User: The target is UPF0146 protein AKJ37_00100, from candidate division MSBL1; the stretch used here may be one domain of it. The binder is an antibody Fv, a heavy and a light variable domain, and the working design begins as the starting pair below. Residues are counted straight along each chain, not by an antibody numbering scheme.
Target sequence: MAQWISENYSTADKIIEIGIGNTPQVISKLKEELENCELIATDIRKVDTPEGVKSVKDDITKPELSFYENADLIFSIRPPPDLHPQLNKIARRVKGDLLIKPADSEESPSWGELVNYRGAAFYILKLS
Starting heavy and light chains: VH: EVQLQQSGTVLARPGTSVKMSCKASGYTFTKFKMHWVKQRPGQGLEWIGSIQPLDGKTNYKQKFKGKAKLTAVTSASTAYMEVNSLTNEDSAVYYCTRRDGGIGLGYWGQGTLVTVSA VL: DIQMTQTTSSLSASLGDRVTIGCRASQDIAISLNWYQQKPDGAVRLLIYYADELASGVPSRFSGSGSGTHFSLTISNLEQEDIGTYFCHQTHSKVRTFGSGTKLEIK

Predicted structure:
Amino acid sequence: MAQWISENYSTADKIIEIGIGNTPQVISKLKEELENCELIATDIRKVDTPEGVKSVKDDITKPELSFYENADLIFSIRPPPDLHPQLNKIARRVKGDLLIKPADSEESPSWGELVNYRGAAFYILKLS
Amino acid sequence: EVQLQQSGTVLARPGTSVKMSCKASGYTFTKFKMHWVKQRPGQGLEWIGSIQPLDGKTNYKQKFKGKAKLTAVTSASTAYMEVNSLTNEDSAVYYCTRRDGGIGLGYWGQGTLVTVSA
Amino acid sequence: DIQMTQTTSSLSASLGDRVTIGCRASQDIAISLNWYQQKPDGAVRLLIYYADELASGVPSRFSGSGSGTHFSLTISNLEQEDIGTYFCHQTHSKVRTFGSGTKLEIK
């Protein structure tokens, strides 16, 4: 997934991960590959992030939309399926692309295009 | 080690154009946007625009659209700015600048002085 | 374009003073606000990024605050080397904009 993002968003200005939790592997790879890109990680709690990634506490059920404005890509890894509508709503309101990697095929969003990339499957919704 | 070396002082007549350069060293030129900033004598900093050298994509402050043209030559690690239809209002120091590892403009060229006089 | 307003164009203070410089955005820019110092010789230095984060090597007497549309830079215990002009700068939009600047003089 990180490599796919790096290839398809190589000149992006702003990329946001929603719900980073304790799994910084993707955004850390993006930091290495996309040095000019502003990288922001949000979570319902304030979490430590890799150097060069801005940590923001935000509850996406009551989001501060200004954090997400002008994002070229918003992504979330294994989000709870009941948050899929809220992720979609944020992306549509800010006109940012949305990428979801579900935990398995049973948790796939009902929207977006399936991407198979080097054995990984995720969904992309192009809104920008 | 990051260095931005700008071209020298220009004396120009109204109605002409000037093209100035910013040669970058100490980093991979295509990995960072180059920003340009204007400062008139005794006045503040004014952002002009930016260019991504990798794909040539630009962004301009509205007032500079059609007035300034940003280009980059990746094989020479050099960014250029052309300012056309010069007037006295274009007399200024022009800086090229690059962001540091964060979101701030941390590396600045020495500036190019442009003087427009009749 | 997003307009950045610094209503105070110049400010005079004494050594050891605490000064506050304000900046207002024409729209909500979250925390995407940086502060710069320009020395009298023209050299520009980043002081604060993300509204309140201190840039590397900047003395702790500098601090920033604010979010949304209202921001401030505070210099505590003013020193002679703090003479210069202070600019806010928004990075919320791909089209960046500076404030008009606040010139700080030591009396």
């Amino acid at each position: 997934m990180a490599q796919w993002i790096s290839e398809n968003y190589s000149t992006a200005d702003k990329i946001i991960e929603i719900g980073i939790g304790n799994t910084p592997q993707v955004i850390s790879k993006l930091k290495e590959e996309l040095e000019n890109c502003e990288l922001i990680a949000t979570d319902i709690r304030k979490v430590d992030t890799p150097e060069g990634v801005k940590s923001v506490k935000d509850d996406i059920t009551k989001p501060e939309l200004s954090f997400y404005e002008n994002a070229d890509l918003i992504f979330s890894i294994r989000p709870p399926p009941d948050l899929h509508p809220q992720l979609n709503k944020i992306a549509r309101r800010v006109k940012g692309d949305l990428l979801i990697k579900p935990a398995d095929s049973e948790e796939s969003p009902s929207w977006g295009e399936l991407v198979n990339y080097r054995g990984a499957a995720f969904y992309i919704l192009k809104l920008s | 080690e990051v260095q931005l070396q700008q071209s020298g002082t220009v004396l120009a007549r109204p109605g002409t154009s000037v093209k100035m350069s910013c040669k970058a060293s100490g980093y991979t030129f295509t990995k960072f946007k180059m920003h340009w900033v204007k400062q008139r004598p005794g006045q503040g900093l004014e952002w002009i625009g930016s260019i991504q050298p990798l794909d040539g994509k630009t962004n301009y402050k509205q007032k500079f659209k059609g007035k300034a043209k940003l280009t980059a030559v990746t094989s020479a690690s050099t960014a250029y700015m052309e300012v056309n239809s010069l007037t006295n209002e274009d007399s200024a120091v022009y800086y090229c600048t690059r962001r540091d590892g964060g979101i701030g403009l941390g590396y600045w060229g020495q500036g190019t002085l442009v003087t427009v006089s009749a | 374009d997003i307009q950045m307003t610094q209503t105070t164009s110049s400010l005079s203070a004494s050594l050891g003073d605490r000064v506050t410089i304000g900046c207002r955005a024409s729209q909500d820019i979250a925390i995407s606000l940086n502060w710069y110092q320009q020395k009298p010789d023209g050299a520009v230095r980043l002081l604060i990024y993300y509204a309140d984060e201190l840039a590397s090597g900047v003395p702790s007497r500098f601090s920033g605050s604010g979010s949304g549309t209202h921001f401030s830079l505070t210099i505590s215990n003013l020193e002679q080397e703090d003479i210069g002009t202070y600019f806010c700068h928004q990075t919320h939009s791909k089209v960046r904009t500076f404030g008009s600047g606040t010139k700080l003089e030591i009396k």
What does the site look like?

Model: It is mostly loops, with a little strand and helix, and it is rich in acid. The target's Asp13, Glu35, Glu64, Glu69 and Asp72 lie in loops and Glu38 in a strand. Lys54, also in a strand, is the basic exception, and Phe67, in a helix beside Ser66, offers a greasy surface. The heavy chain covers the Asp13 and Glu35–Glu38 side, with Lys33 paired to Asp13. The light chain covers Lys54, Ser66, Phe67 and the Glu69–Asp72 loop. The structures and the verdicts on binding all come from computation, and no experiment stands behind them.

User: Start with heavy Lys33, in CDR-H1. Does the K33L design gain or lose affinity relative to the working design?

Model: It is predicted to lose affinity, by a wide margin, so the working design keeps Lys33. That lysine forms a salt bridge with the target's Asp13, and its backbone hydrogen-bonds to Asn36. With leucine, the model no longer settles on a trustworthy placement, so there are no new contacts to read. A likely reason is that leucine has no charge to offer Asp13.

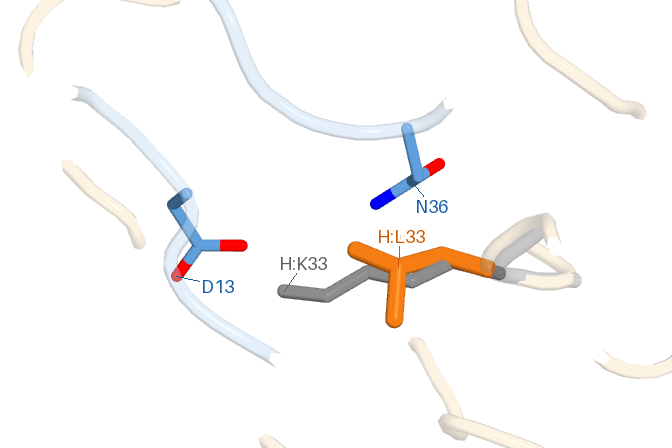
Heavy K33L laid onto the earlier design's pose, with the old side chain in gray, the new one in orange and the target's Asp13 and Asn36 in blue. These views use one predicted model apiece and draw its polar contacts as dashes; the text follows the consensus of the predictions, so the two can differ.

User: Assume A30G is introduced in CDR-L1 of the light chain. Is binding to the target predicted to drop?

Model: Yes, it is predicted to drop, and by a lot, so Ala30 stays. The alanine rests against the target's Ser66 and Phe67, and glycine leaves only a faint touch on both. The neighboring light Ile31 also loses its packing on Phe67. Heavy Lys31 picks up a salt bridge with Glu35, but that does not rescue the prediction. Glycine lacks even alanine's small methyl group, which probably loosens this greasy patch.

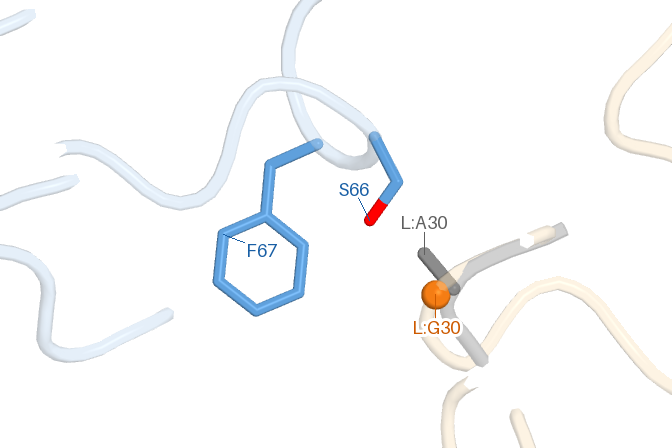
Light A30G beside the target's Ser66 and Phe67.

User: Next door, light Ile31 becomes an acid. Does I31D make the association between binder and target less stable?

Model: Yes, the association is predicted to become much less stable, and the edit is dropped. Ile31 packs on the target's Lys54 and Phe67. The aspartate version yields no dependable pose, so its contacts can't be described. An acid might have suited Lys54, but a charged side chain is a poor partner for Phe67, and that mismatch is the probable trouble.

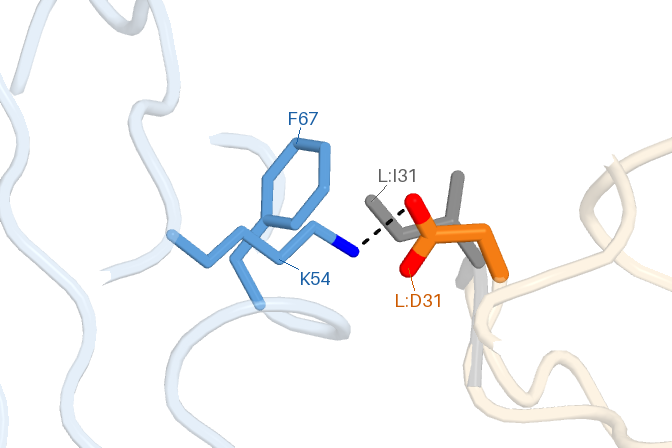
Light I31D beside the target's Lys54 and Phe67.

User: Now the heavy chain's CDR-H3. Does R99T gain or lose affinity relative to the working design?

Model: It loses affinity in the prediction, again heavily, and Arg99 is kept. The arginine side chain hydrogen-bonds to the backbone of the target's Asn36 and packs on that residue. With threonine the model gives no placement worth trusting. Threonine is much shorter and carries no charge, so it probably cannot replace arginine's reach.

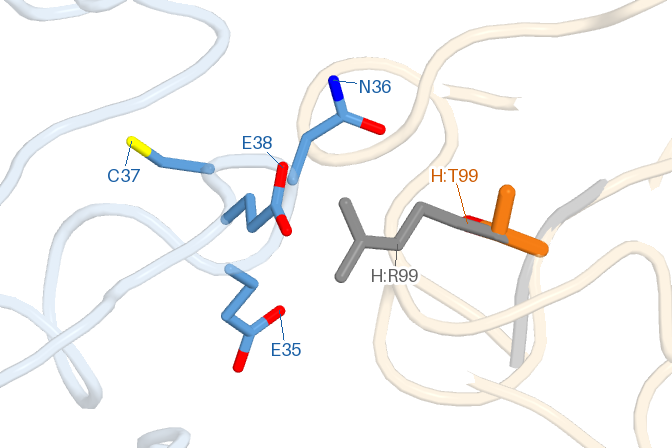
Heavy R99T laid onto the earlier design's pose, near the target's Glu35, Asn36, Cys37 and Glu38.

User: Assume H92N is introduced in CDR-L3 of the light chain. Is binding predicted to drop?

Model: Yes, it is predicted to drop, plainly though not as severely as in the designs so far, and His92 stays. The histidine packs on the target's Ser66 and Glu69, hydrogen-bonds to Glu69, and uses its own backbone to hydrogen-bond to Asn70. Asparagine keeps that backbone bond and gains one from its side chain to the backbone of Ser66, but everything with Glu69 is gone. Nearby, light Ile31 loses its packing on Phe67, and light Lys94 packs on Asn70 instead of Asp13. Asparagine is polar but smaller and not aromatic, so it likely fills the spot less well.

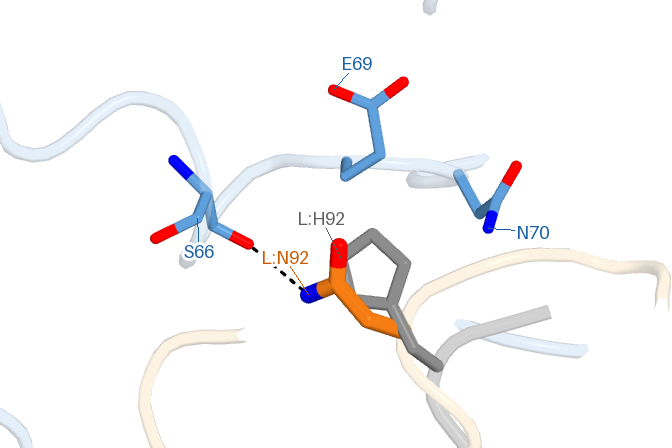
Light H92N beside the target's Ser66, Glu69 and Asn70.

User: Back to the heavy chain, at CDR-H2. Does D55S make the association less stable?

Model: Yes, much less stable according to the prediction, so Asp55 remains. This is harder to explain, because Asp55 only grazes the target's Thr11. The serine version has no pose firm enough to interpret. Serine is smaller and uncharged, but the contacts alone don't show why so slight a touch should matter this much.

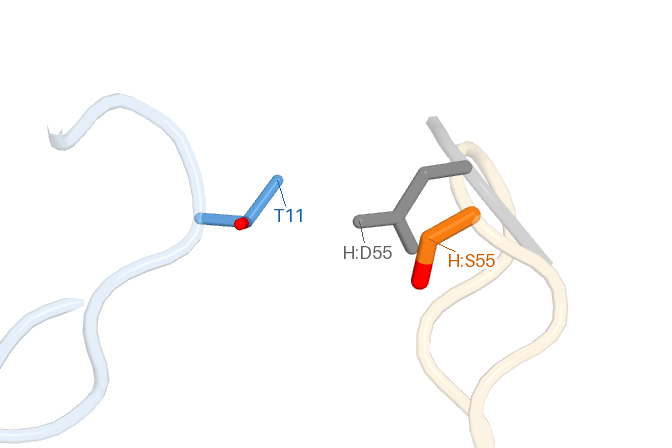
Heavy D55S near the target's Thr11.

User: Return to light position 92 with a smaller residue. Does H92S gain or lose affinity relative to the working design?

Model: It is predicted to lose affinity, and by a large amount; His92 is retained. The histidine's packing on Ser66 and Glu69 and its bond to Glu69 are the contacts at stake. With serine, the model can't place the complex with confidence. Serine is polar but very small, so it probably leaves most of the histidine's space empty.

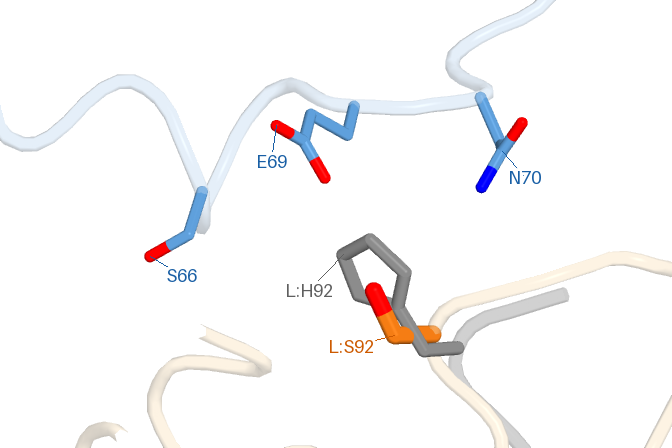
Light H92S beside the target's Ser66, Glu69 and Asn70.

User: Assume T91S is introduced, one position earlier in the same light-chain loop. Is binding predicted to drop?

Model: No, it is predicted to rise, by a clear step, and T91S is carried forward into the working design. Neither the threonine nor the serine has a steady contact with the target. The one listed gain is in the other chain, where heavy Lys31 now packs on the target's Glu35. Serine is slightly smaller than threonine, which may let the loop settle differently, but the contacts don't establish that.

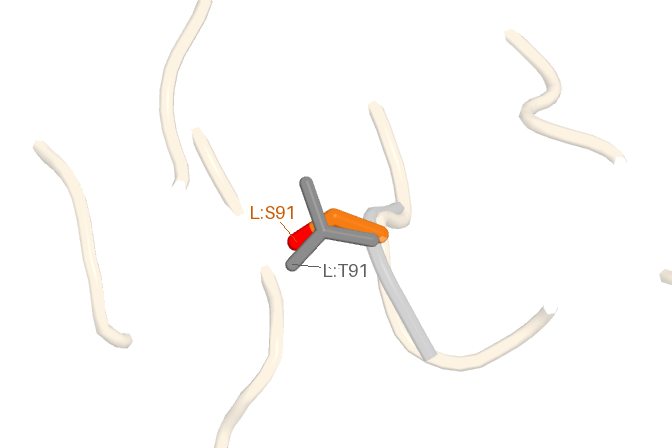
Light T91S, with no target residue close enough to be drawn.

User: With T91S in place, light position 92 gets a lysine. Does H92K make the association less stable?

Model: Yes, the prediction makes it far less stable, and His92 holds its place. Lysine forms a salt bridge with the target's Glu69 and keeps the backbone hydrogen bond to Asn70, yet the packing on Ser66 and Glu69 disappears. Light Asp28 also loses its hydrogen bond to Ser66, and light Lys94 loses its salt bridge with Asp72, while heavy Lys33 gains packing on Asn36. So a positive charge facing Glu69 is not enough here. Asparagine, serine and lysine all lack histidine's compact aromatic ring, which is probably part of what this spot rewards.

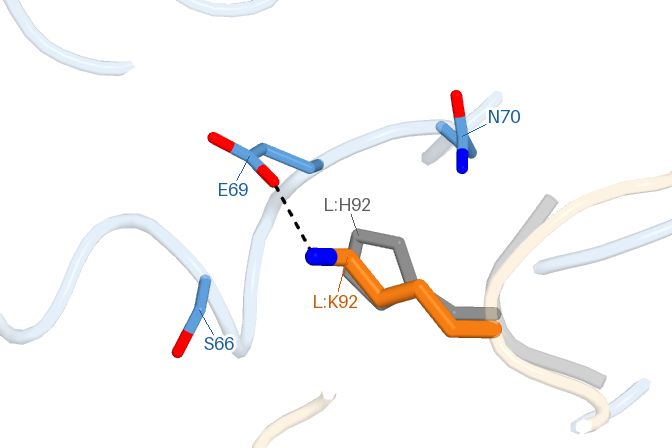
Light H92K beside the target's Ser66, Glu69 and Asn70.

User: Move to CDR-L2 of the light chain. Does D52N gain or lose affinity relative to the working design?

Model: It is predicted to gain affinity, clearly, and D52N joins T91S in the working design. Position 52 has no steady contact with the target before or after, and no other contact is listed as changing. The edit removes a negative charge while keeping nearly the same size, but the interface doesn't show how that helps.

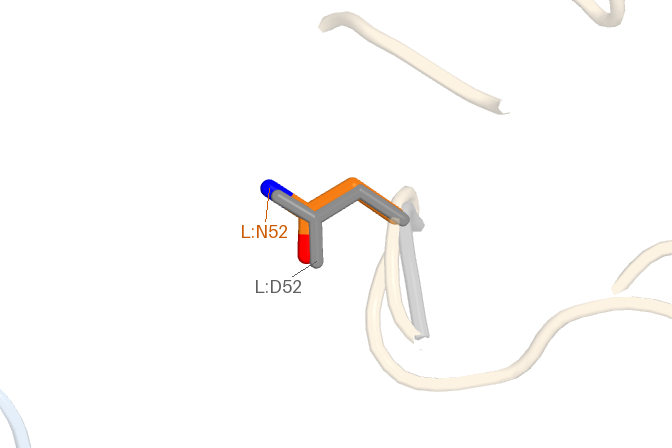
Light D52N, with no target residue close enough to be drawn.

User: Assume K94R is introduced in CDR-L3 of the light chain, one basic residue for another. Is binding predicted to drop?

Model: No, it is predicted to stay level, so the edit isn't carried forward and Lys94 remains. Lysine packs on the target's Asp13 and forms salt bridges with Asp13 and Asp72, and arginine does exactly the same. Both are long and positively charged, which seems to be what this acidic pair asks for.

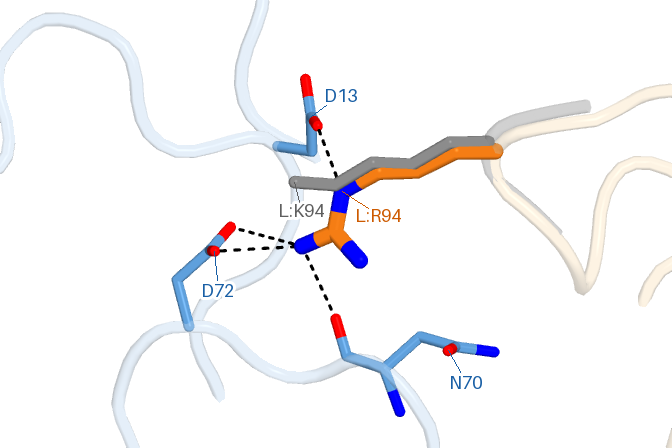
Light K94R beside the target's Asp13, Asn70 and Asp72.

User: Just before it sits light Ser93. Does S93T make the association less stable?

Model: No, its predicted stability is about the same, and the working design stays unchanged. Serine and threonine both make only a passing touch on the target's Asn70. Around them, light His92 loses its packing on Glu69 and light Lys94 its salt bridge with Asp72, though the overall prediction hardly moves. The two side chains are both small and polar, which fits a near-neutral swap.

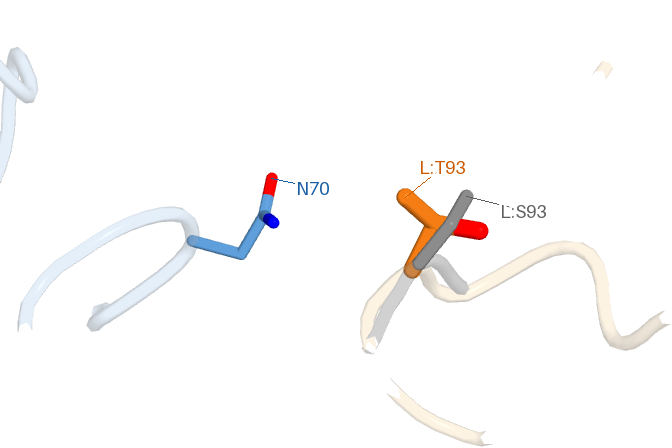
Light S93T near the target's Asn70.

User: Heavy position 55 again, this time with asparagine. Does D55N gain or lose affinity relative to the working design?

Model: Neither gain nor loss is predicted, so Asp55 stays. Asparagine grazes the target's Thr11 just as aspartate does. It is close to aspartate in size but has no charge, so the negative charge itself seems dispensable. The serine edit fared far worse, perhaps because serine is smaller, though it was judged against an earlier working design.

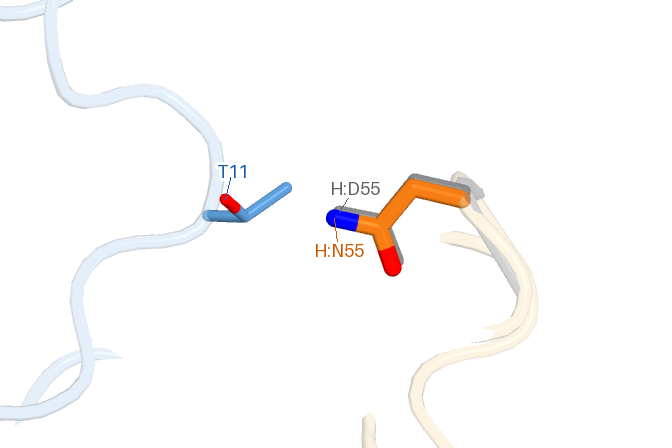
Heavy D55N near the target's Thr11.

User: Assume R96Y is introduced near the end of CDR-L3 in the light chain. Is binding predicted to drop?

Model: No, it is predicted to rise, clearly, and R96Y is carried forward. Neither arginine nor tyrosine touches the target steadily at this position. The changes appear in the heavy chain: Arg99 gives up its packing on Asn36 and its bond to that residue's backbone, and forms a salt bridge with Asp13 instead. Heavy Lys33 loses its backbone hydrogen bond to Asn36. Trading a charged side chain for an aromatic one may shift how the loops sit, and the new charge pairing may compensate for what is lost, but both points are tentative.

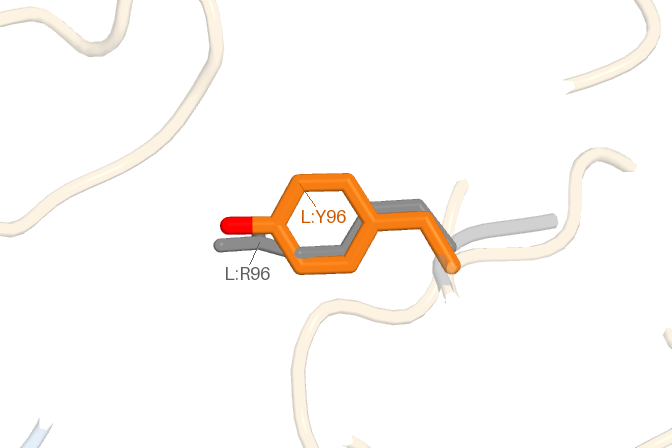
Light R96Y, with no target residue close enough to be drawn.

User: Which design is the best overall, and how does it hold the target?

Model: It is the starting antibody with three light-chain edits, T91S, D52N and R96Y; the heavy chain is unchanged. It is predicted to bind far better than the start, with a confidently modelled interface.
Final heavy and light chains: VH: EVQLQQSGTVLARPGTSVKMSCKASGYTFTKFKMHWVKQRPGQGLEWIGSIQPLDGKTNYKQKFKGKAKLTAVTSASTAYMEVNSLTNEDSAVYYCTRRDGGIGLGYWGQGTLVTVSA VL: DIQMTQTTSSLSASLGDRVTIGCRASQDIAISLNWYQQKPDGAVRLLIYYANELASGVPSRFSGSGSGTHFSLTISNLEQEDIGTYFCHQSHSKVYTFGSGTKLEIK
In the heavy chain, Lys33 and Arg99 both pair with the target's Asp13, Lys31 pairs with Glu35, Phe32 packs on Glu35 and Asn36, and Gln52 packs on Thr11. In the light chain, Lys94 bridges Asp13 and Asp72, Glu53 pairs with Lys54, and Tyr50 reaches Glu38 and Lys54. Ala30, Ile31 and His92 cover the stretch from Lys54 to Asn70.

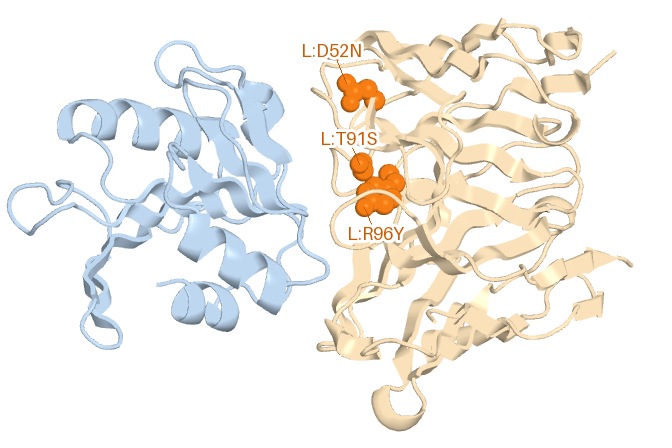
The whole final complex, with the target in pale blue, the binder in pale orange and the side chains that differ from the start as orange spheres.

User: So what does this target want from a binder?

Model: The predictions favor positive charge against its acidic loops. Heavy position 33 should keep its lysine over an uncharged leucine, and light position 94 accepts lysine or arginine opposite Asp13 and Asp72. Heavy position 99 favors arginine over short, neutral threonine, even though its partner shifts from Asn36 to Asp13 in the final design.

Around Phe67, they favor small and greasy side chains: alanine rather than glycine at light position 30, and isoleucine rather than an acid at 31. Light position 92 favors histidine, which packs and hydrogen-bonds at once; asparagine, serine and lysine all fall short, so neither polarity nor charge alone suffices. Heavy position 55 tolerates asparagine but not serine, for reasons that remain unclear.

Finally, positions without direct contact are worth testing. All three edits carried forward are of that kind, and the contacts only partly hint at why they help. What to avoid is cutting back the side chains that already touch the target, or burying an acid against Phe67.